Researcher: A tryptophan followed by two phenylalanines marks this site on a dehydrogenase from Thiopseudomonas alkaliphila.

The target is: MSDSYLQHQLSLLAHVRTVLQAVAEQEIELMPEGNSELFIERFDEMVAELQQSQADLYLGQEIICQIFQRYPQIAHLVPRDLLWFFGGDCLHYMPDAEIELFQQLEDRRFAALEQGESFDWATEVELLFMPVLTAKQ

The starting minibinder, our first parent, is: SREDYFEIFIQLRRIYYRLKRRVRKAKNPEELEEIYDEFDEKLNKIRELIDEDGDNGPSDEIRDLLYEAYALLFEIFWEAARRRNR

Predicted starting complex, target first:
């Protein structure tokens, strides 16, 4: 896996982490039993494993899906890239058309990887999902 | 290497879960046959990346998932054949 692809995912997880911290601070005031603290500890464990390319992808899948179940008010803040990256049950939150677009991009990334070529995932995702406004020119 | 298996595992997970999704939405034996042909080829390509007999064989997670994916292909192959014989 290329370093830039992994760093992109880690940067998105860092953003999600800040959102989770804000929610947890509010929840701790109302429910001091530490439910959100345990969730954040599991999230941090998953991120640490991913940084070493030793992630339990099923743990990542579970944690991301639990955000949608436990904190639906922030679910829209979870980047779509992360749903695609972890896959599995996360794909339940993605329409078929979105899955097909990510699959096309993934096929291009894998082909580039096999040829020893660079692939800027973040830029390619941006180009793929924003063609309508530019196509009128 | 261990990074190679991580990438292979990610790709295999995407193939497997897309296969499951496609099978759940299939409405007739012709669709099951199309799914079989497409995903049999995808899984064969993944197997080509795996050194099954080498010192660095695939992890248990990869072997289990590959087995599950082929088991599902076997299932839809026989289901499509069964419906055509009705």
């Amino acid at each position: 896996m290329s370093d830039s692809y992994l760093q992109h995912q880690l940067s998105l997880l860092a953003h999600v982490r800040t959102v989770l911290q804000a929610v947890a601070e509010q929840e701790i005031e109302l429910m001091p039993e530490g439910n959100s603290e345990l969730f954040i500890e599991r999230f941090d464990e998953m991120v640490a494993e991913l940084q070493q390319s030793q992630a339990d992808l099923y743990l990542g899948q579970e944690i991301i899906c639990q955000i949608f179940q436990r904190y639906p008010q922030i679910a829209h803040l979870v980047p779509r890239d992360l749903l695609w990256f972890f896959g599995g049950d996360c794909l339940h939150y993605m329409p078929d058309a979105e899955i097909e677009l990510f699959q096309q991009l993934e096929d291009r990334r894998f082909a580039a990887l096999e040829q020893g070529e660079s692939f800027d995932w973040a830029t390619e995702v941006e180009l793929l999902f924003m063609p309508v406004l530019t196509a009128k020119q | 290497s261990r990074e190679d298996y991580f990438e292979i595992f990610i790709q295999l997970r995407r193939i497997y879960y897309r296969l499951k999704r496609r099978v759940r939405k299939a409405k007739n034996p012709e669709e099951l046959e199309e799914i079989y042909d497409e995903f049999d080829e995808k899984l064969n390509k993944i197997r080509e990346l795996i050194d099954e007999d080498g010192d660095n064989g695939p992890s248990d997670e990869i072997r289990d998932l590959l087995y599950e994916a082929y088991a599902l292909l076997f299932e839809i192959f026989w289901e499509a054949a069964r419906r055509r014989n009705r």

Modeller: Every structure here is computed, and every change in binding is a prediction rather than a measurement.

Researcher: The binder's Phe6 nestles against target Met1, Leu50, Ala55 and Leu57, while its Leu65 grazes target Tyr58. What would you anticipate from Phe6→Tyr with Leu65→Gln?

Modeller: A large predicted decline, with no reliable pose. Both edits add polarity, and a hydroxyl may suit that greasy patch poorly, but either could be responsible.

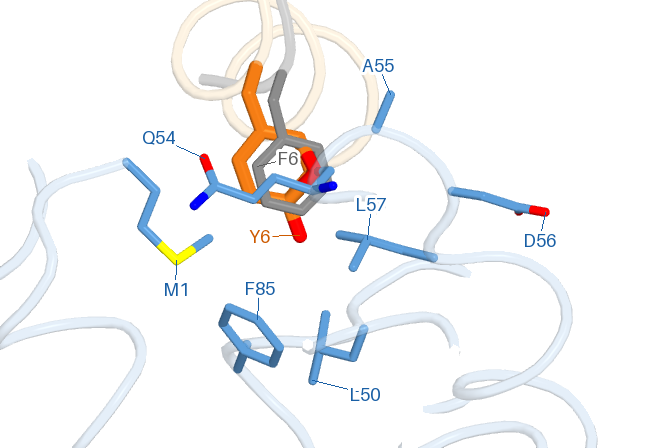
Phe6→Tyr near target Met1, Leu50, Ala55 and Leu57, with the old side chain gray, the new orange and the target blue. Throughout, dashed lines are the polar contacts of just the one model drawn; the text counts only contacts that most of the models share.

Researcher: Binder Arg13 lies against target Leu57 and Tyr58 and hydrogen-bonds to Gln61 and the Phe86 backbone. What's the outcome of Arg13→Ser with Phe6→Ile?

Modeller: A reduction in predicted binding. Ser13 keeps only the Gln61 bond, and Ile6 touches just target Met1 and Ser53. Branched isoleucine may be unable to reach the leucines.

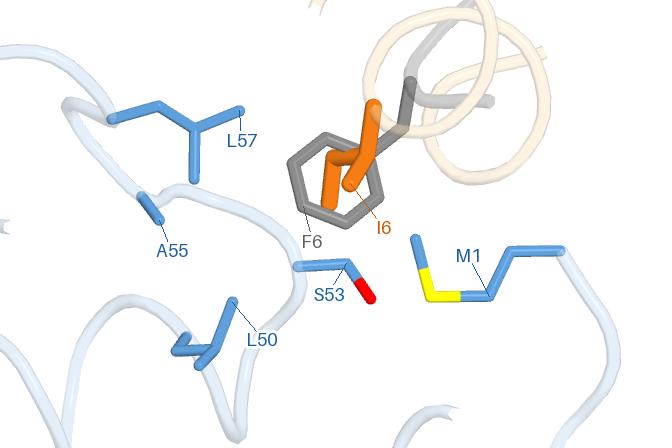
Phe6→Ile near target Met1, Leu50, Ser53 and Leu57.

Researcher: Binder Arg2 touches target Gln54, Glu3 brushes Met1 and Ser53, and Arg18 bonds to Glu100 and Gln103. Arg21 pairs with target Asp96, bonds to the Leu91 and Met94 backbones and contacts Ile99. What do Arg2→Ile, Glu3→Ala, Arg18→Asn and Arg21→Lys do to the complex?

Modeller: They weaken it greatly in the prediction, leaving no dependable pose. Losing two well-connected arginines is a plausible cause.

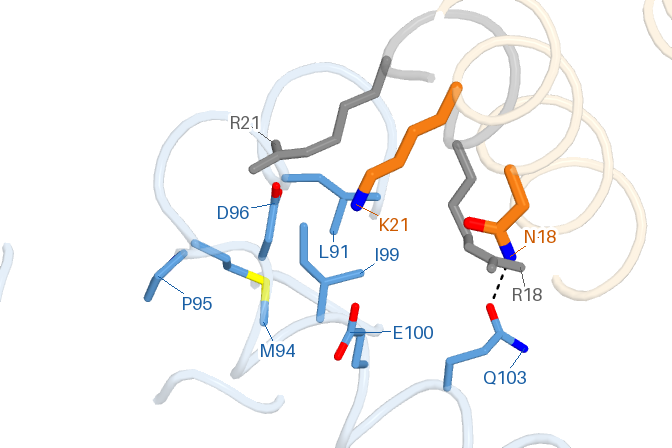
Arg21→Lys and Arg18→Asn near target Asp96, Glu100 and Gln103.

Researcher: Binder Glu7 forms a salt bridge with target Arg109, close to Glu106. Does Glu7→Trp, with Leu65→Tyr beside target Tyr58, hold on more tightly?

Modeller: Seemingly not; its predicted grip loosens sharply, and its placement is uncertain. The lost bridge or the added bulk could be to blame.

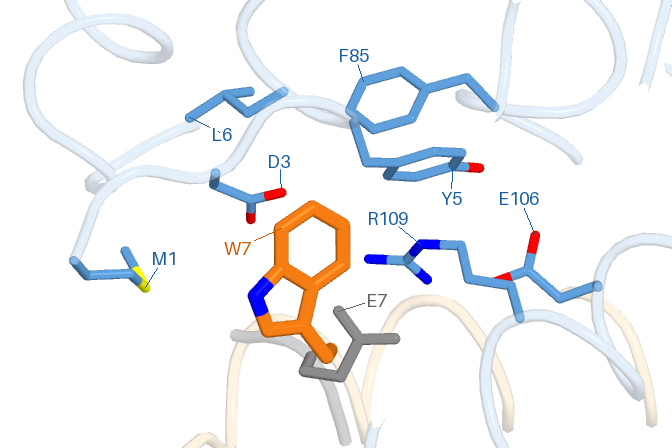
Glu7→Trp near target Glu106 and Arg109.

Researcher: The parent still has its original contacts, including Tyr17 against target Gly88. What would you expect from Glu3→Leu, Phe6→Met, Arg13→Ser and Tyr17→His?

Modeller: A predicted improvement, making this the parent. Leu3 reaches target Phe110 and Leu113, while Met6 keeps Met1, Leu50 and Leu57. Ser13 bonds to target Gln61, and His17 stays on Gly88. Flexible methionine may fit where isoleucine does not, and Leu3 adds hydrophobic contact, but no edit is isolated.

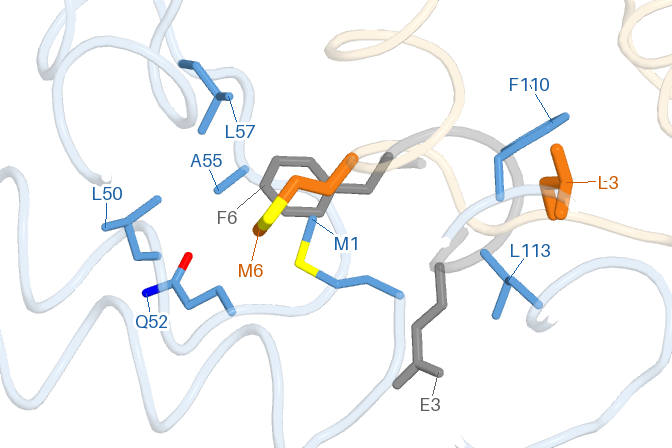
Phe6→Met and Glu3→Leu near target Met1, Leu50, Leu57, Phe110 and Leu113.

Researcher: Binder Leu3 and His17 sit as you describe, while Ile76 and Arg83 have no lasting target contact. What comes of Leu3→Glu, His17→Phe, Ile76→Val and Arg83→Leu?

Modeller: A large reduction in predicted binding. Phe17 adds target Leu91 and His92, but Glu3 only skims Met1, and binder Asp4 loses its hold there. Losses near the binder's tip may outweigh the gain.

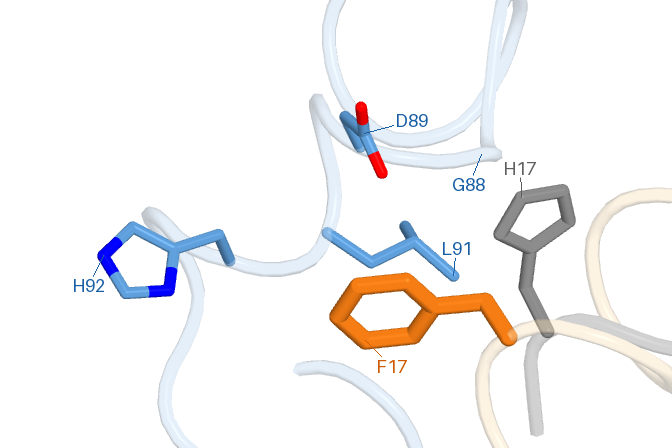
His17→Phe near target Gly88, Leu91 and His92.

Researcher: Binder Ile10 rests on target Met1, Leu57 and Phe85; Arg2 now has no regular partner. What do Arg2→Asn and Ile10→Gly do?

Modeller: They strengthen the modelled complex, and both carry forward. Asn2 stays free and Gly10 hardly meets target Leu57, but binder Ser13 gains a bond to the Gly88 backbone, and Arg14 reaches Gly87 and Leu91. Glycine usually destabilizes helices, yet removing bulk may let this one settle closer.

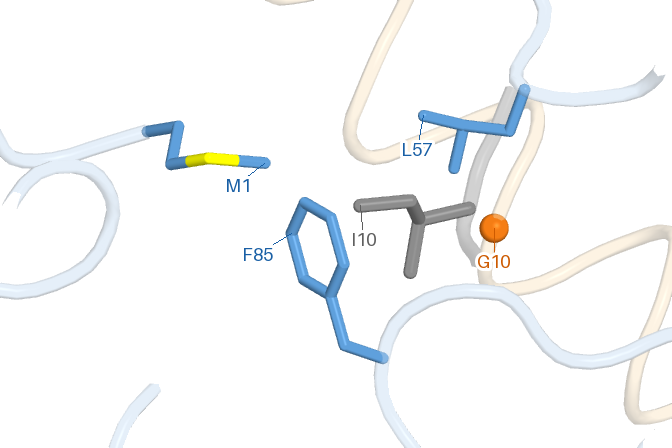
Ile10→Gly near target Met1, Leu57 and Phe85.

Researcher: Binder Arg14 also bonds to the target's Trp84 and Phe85 backbones and pairs with Glu106. Glu7 bridges to target Arg109, Gln11 touches Phe110, and Leu65 grazes Tyr58. Do Glu7→Gln, Gln11→Ile, Arg14→Asn and Leu65→Trp tighten the hold?

Modeller: Apparently not; the predicted grip is far looser, without a credible pose. Short, neutral asparagine probably cannot replace that arginine's network, though the other edits may contribute.

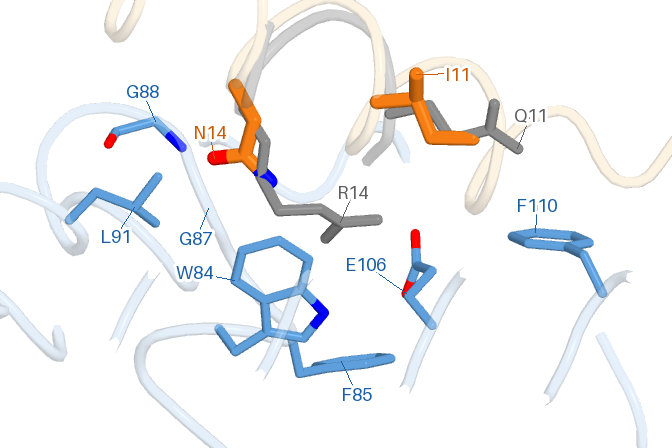
Arg14→Asn and Gln11→Ile, laid onto the parent's pose, near target Trp84, Phe85, Glu106 and Phe110.

Researcher: Binder Gln11 touches target Phe110, and Arg21 holds Asp96 and two backbone groups. What would you anticipate from Gln11→Glu with Arg21→Lys?

Modeller: A steep predicted decline. Lys21 keeps the salt bridge but loses the backbone bonds, and Glu11 sits near target Glu106, where like charges probably repel.

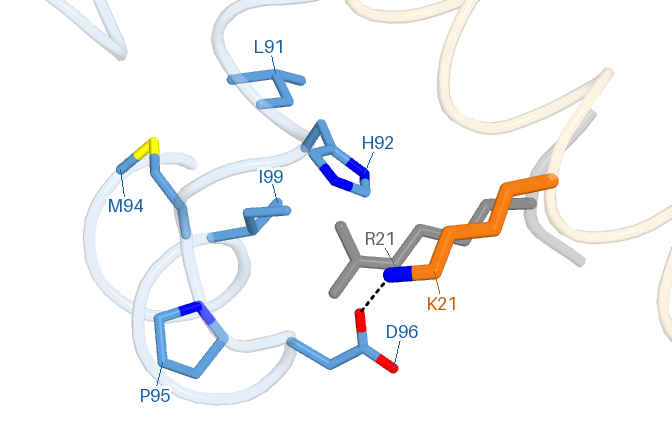
Arg21→Lys near target Leu91, Met94 and Asp96.

Researcher: Binder Ser13 bonds to target Gln61 and the Gly88 backbone. What's the outcome of Ser13→Asp, with Arg21→Ile at that same arginine?

Modeller: No meaningful predicted shift, so the parent stays. Asp13 keeps both bonds, while Ile21 trades the polar network for contact with target His92. Binder Leu3 gains target Phe110 and Leu113, perhaps compensating. Arg21 thus seems replaceable in some settings.

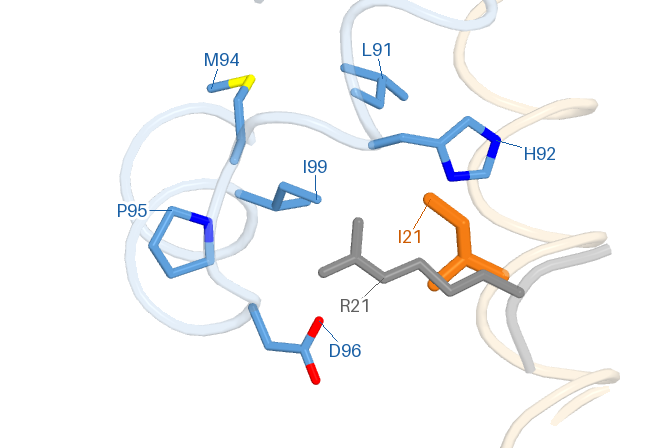
Arg21→Ile near target His92 and Asp96.

Researcher: Binder Lys25 shares target Asp96 with Arg21. What do Arg21→Tyr and Lys25→Arg do to the complex?

Modeller: They weaken it considerably, as modelled. Tyr21 hydrogen-bonds to target Asp96, but Arg25 drifts free. Losing both salt bridges is the likely cost.

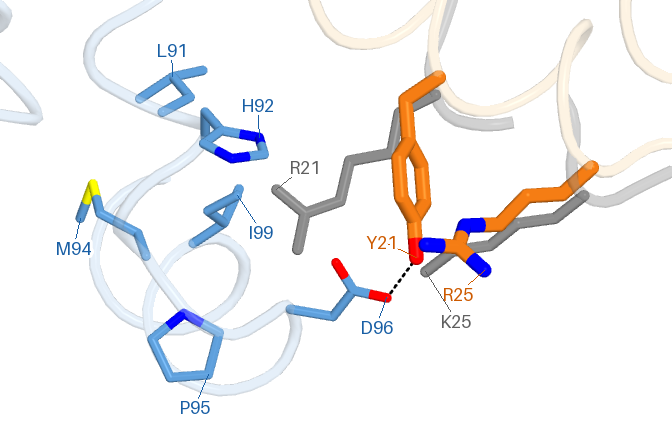
Arg21→Tyr and Lys25→Arg near target Asp96.

Researcher: Neither binder Lys42 nor Tyr67 keeps a target contact. Does the variant with Lys42→Arg and Tyr67→Asp bind more tightly?

Modeller: Seemingly yes, by prediction, and it becomes the parent. Arg42, on the second helix, touches target Gln103 and pairs with Asp107, while binder Arg18 gains contact with Trp84 and Gln103. Arginine's reach probably helps, though Asp67, still without a partner, could act indirectly.

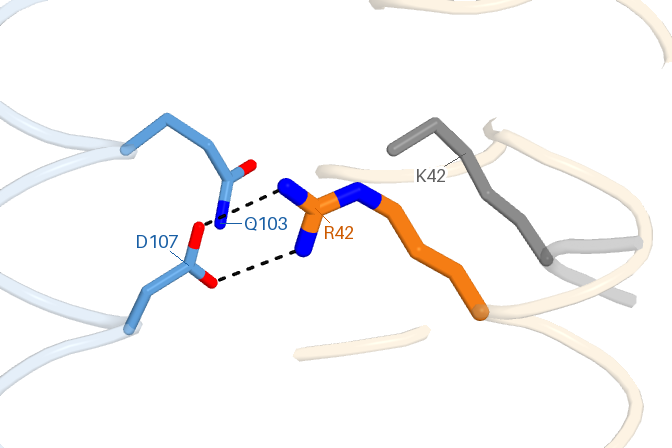
Lys42→Arg near target Gln103 and Asp107.

Researcher: Binder Glu7 pairs with target Arg109, and Phe9 covers Asp56, Leu57 and Tyr58. Arg18 contacts target Trp84, Ile99 and Gln103, and Glu61 lies on Tyr58 near Asp56. What would you expect from Glu7→Ala, Phe9→Met, Arg18→Met and Glu61→Ser?

Modeller: A predicted decline. Met9 keeps its neighbours and Ser61 bonds to target Asp56, but Ala7 loses its bridge, and Met18 touches only Leu91 and Ile99. Binder Arg42 also loses target Asp107. The polar losses probably dominate.

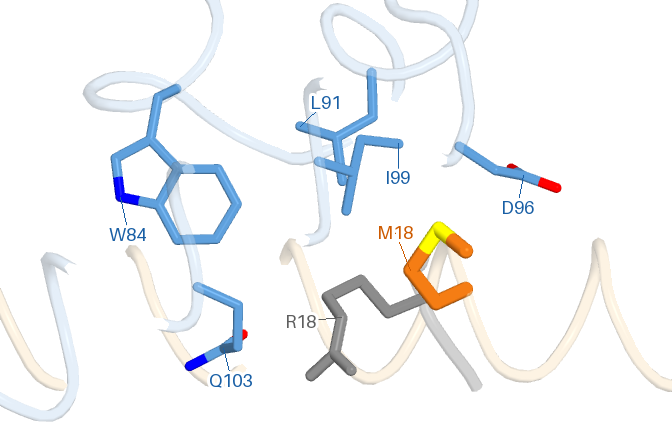
Arg18→Met near target Trp84, Leu91, Ile99 and Gln103.

Researcher: Binder Leu19 and Glu48 make no stable target contact. What comes of Leu19→Glu with Glu48→Lys?

Modeller: A reduction in predicted binding. Neither new residue engages the target, but binder Arg14 and His17 lose backbone bonds to target Trp84 and Gly88. The effect looks indirect, and the contacts don't reveal its cause.

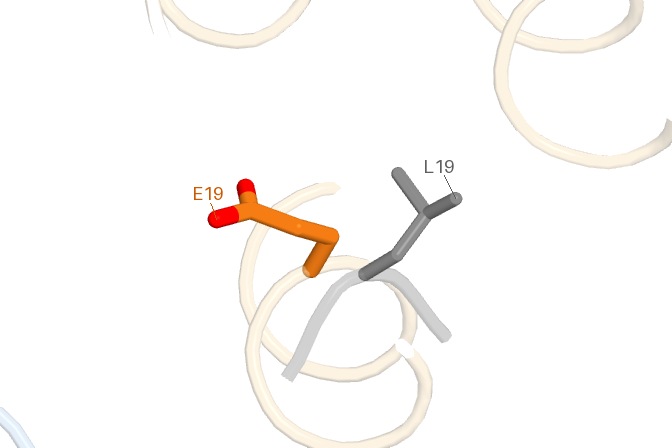
Leu19→Glu, with no target residue close enough to draw.

Researcher: Binder Gly57 and Pro58 lie in a loop, clear of the target. What do Gly57→Pro and Pro58→Gln do?

Modeller: Nothing notable to predicted strength. Gln58 merely brushes target Ala55, so the loop probably contributes little.

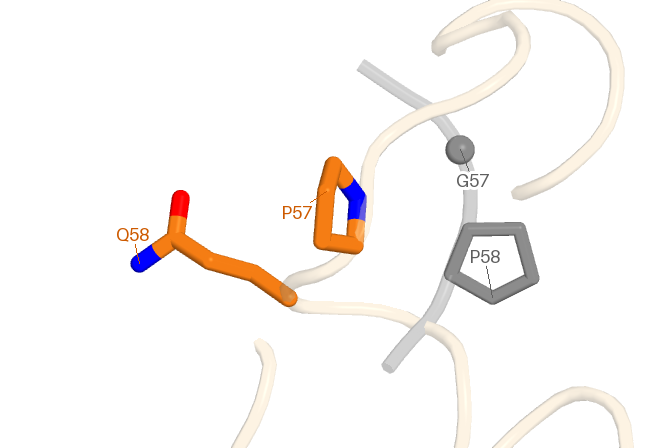
Pro58→Gln and Gly57→Pro, with the old binder laid onto the new pose and no target residue close enough to draw.

Researcher: Binder Phe9 spans target Asp56, Leu57 and Tyr58, while Arg42 holds Gln103 and Asp107. Do Phe9→Ile and Arg42→His give a tighter hold?

Modeller: Apparently not; the modelled grip loosens greatly. Ile9 retains only target Leu57, His42 disengages, and binder Ser13 loses Gln61. Both replacements probably lack the reach.

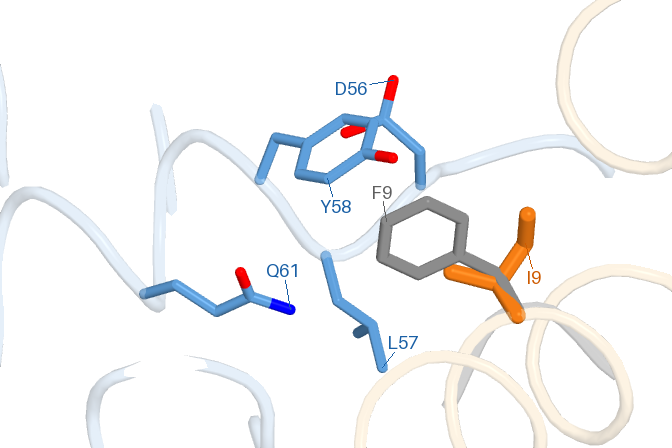
Phe9→Ile near target Asp56, Leu57 and Tyr58.

Researcher: Binder Pro58 and Trp78 have no persistent target partners. What would you anticipate from Pro58→Gln with Trp78→Glu?

Modeller: Essentially no predicted change, so the parent stays. Neither engages the target, and small gains at binder Leu3 and Glu7 may offset losses at His17.

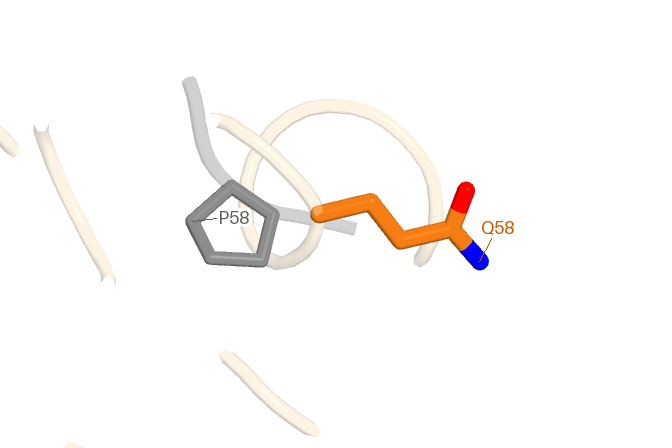
Pro58→Gln, with no target residue close enough to draw.

Researcher: Which design comes out best?

Modeller: The one carrying Arg2→Asn, Glu3→Leu, Phe6→Met, Ile10→Gly, Arg13→Ser, Tyr17→His, Lys42→Arg and Tyr67→Asp. It is predicted to bind far better than the start, with a confidently modelled interface.

Its sequence is: SNLDYMEIFGQLSRIYHRLKRRVRKAKNPEELEEIYDEFDERLNKIRELIDEDGDNGPSDEIRDLLDEAYALLFEIFWEAARRRNR

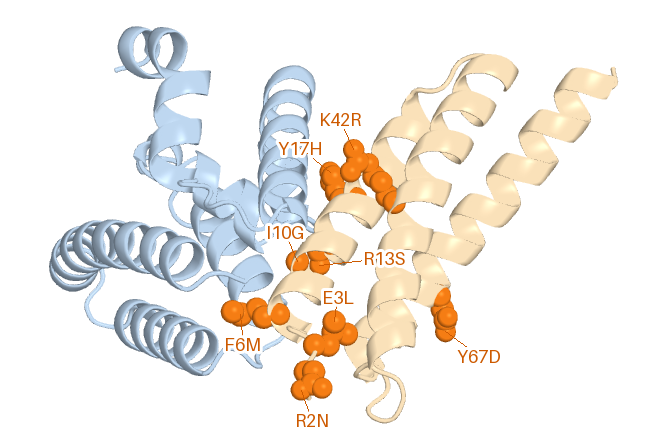
The whole final complex, with the target pale blue, the binder pale orange and side chains that differ from the start as orange spheres.

Researcher: What does this target want from a binder?

Modeller: The predictions favor a first helix that is hydrophobic at one end and positive at the other, though the edits always come in groups. Binder Met6 suits the target's Met1, Leu50 and Leu57 patch, and Phe9 covers Leu57 and Tyr58. Small residues fit at binder positions 10 and 13, the latter bonding to target Gln61, and His17 fits against Gly88.

Binder Arg14 and Arg18 flank target Trp84 and bond to Glu106 and Gln103, respectively. Salt bridges join binder Glu7 to target Arg109, Arg21 and Lys25 to Asp96, and Arg42 to Asp107.

The predictions argue against isoleucine at binder positions 6 or 9, an acid at 11, shortening Arg14 or Arg18, and leaving target Asp96 without a positive partner.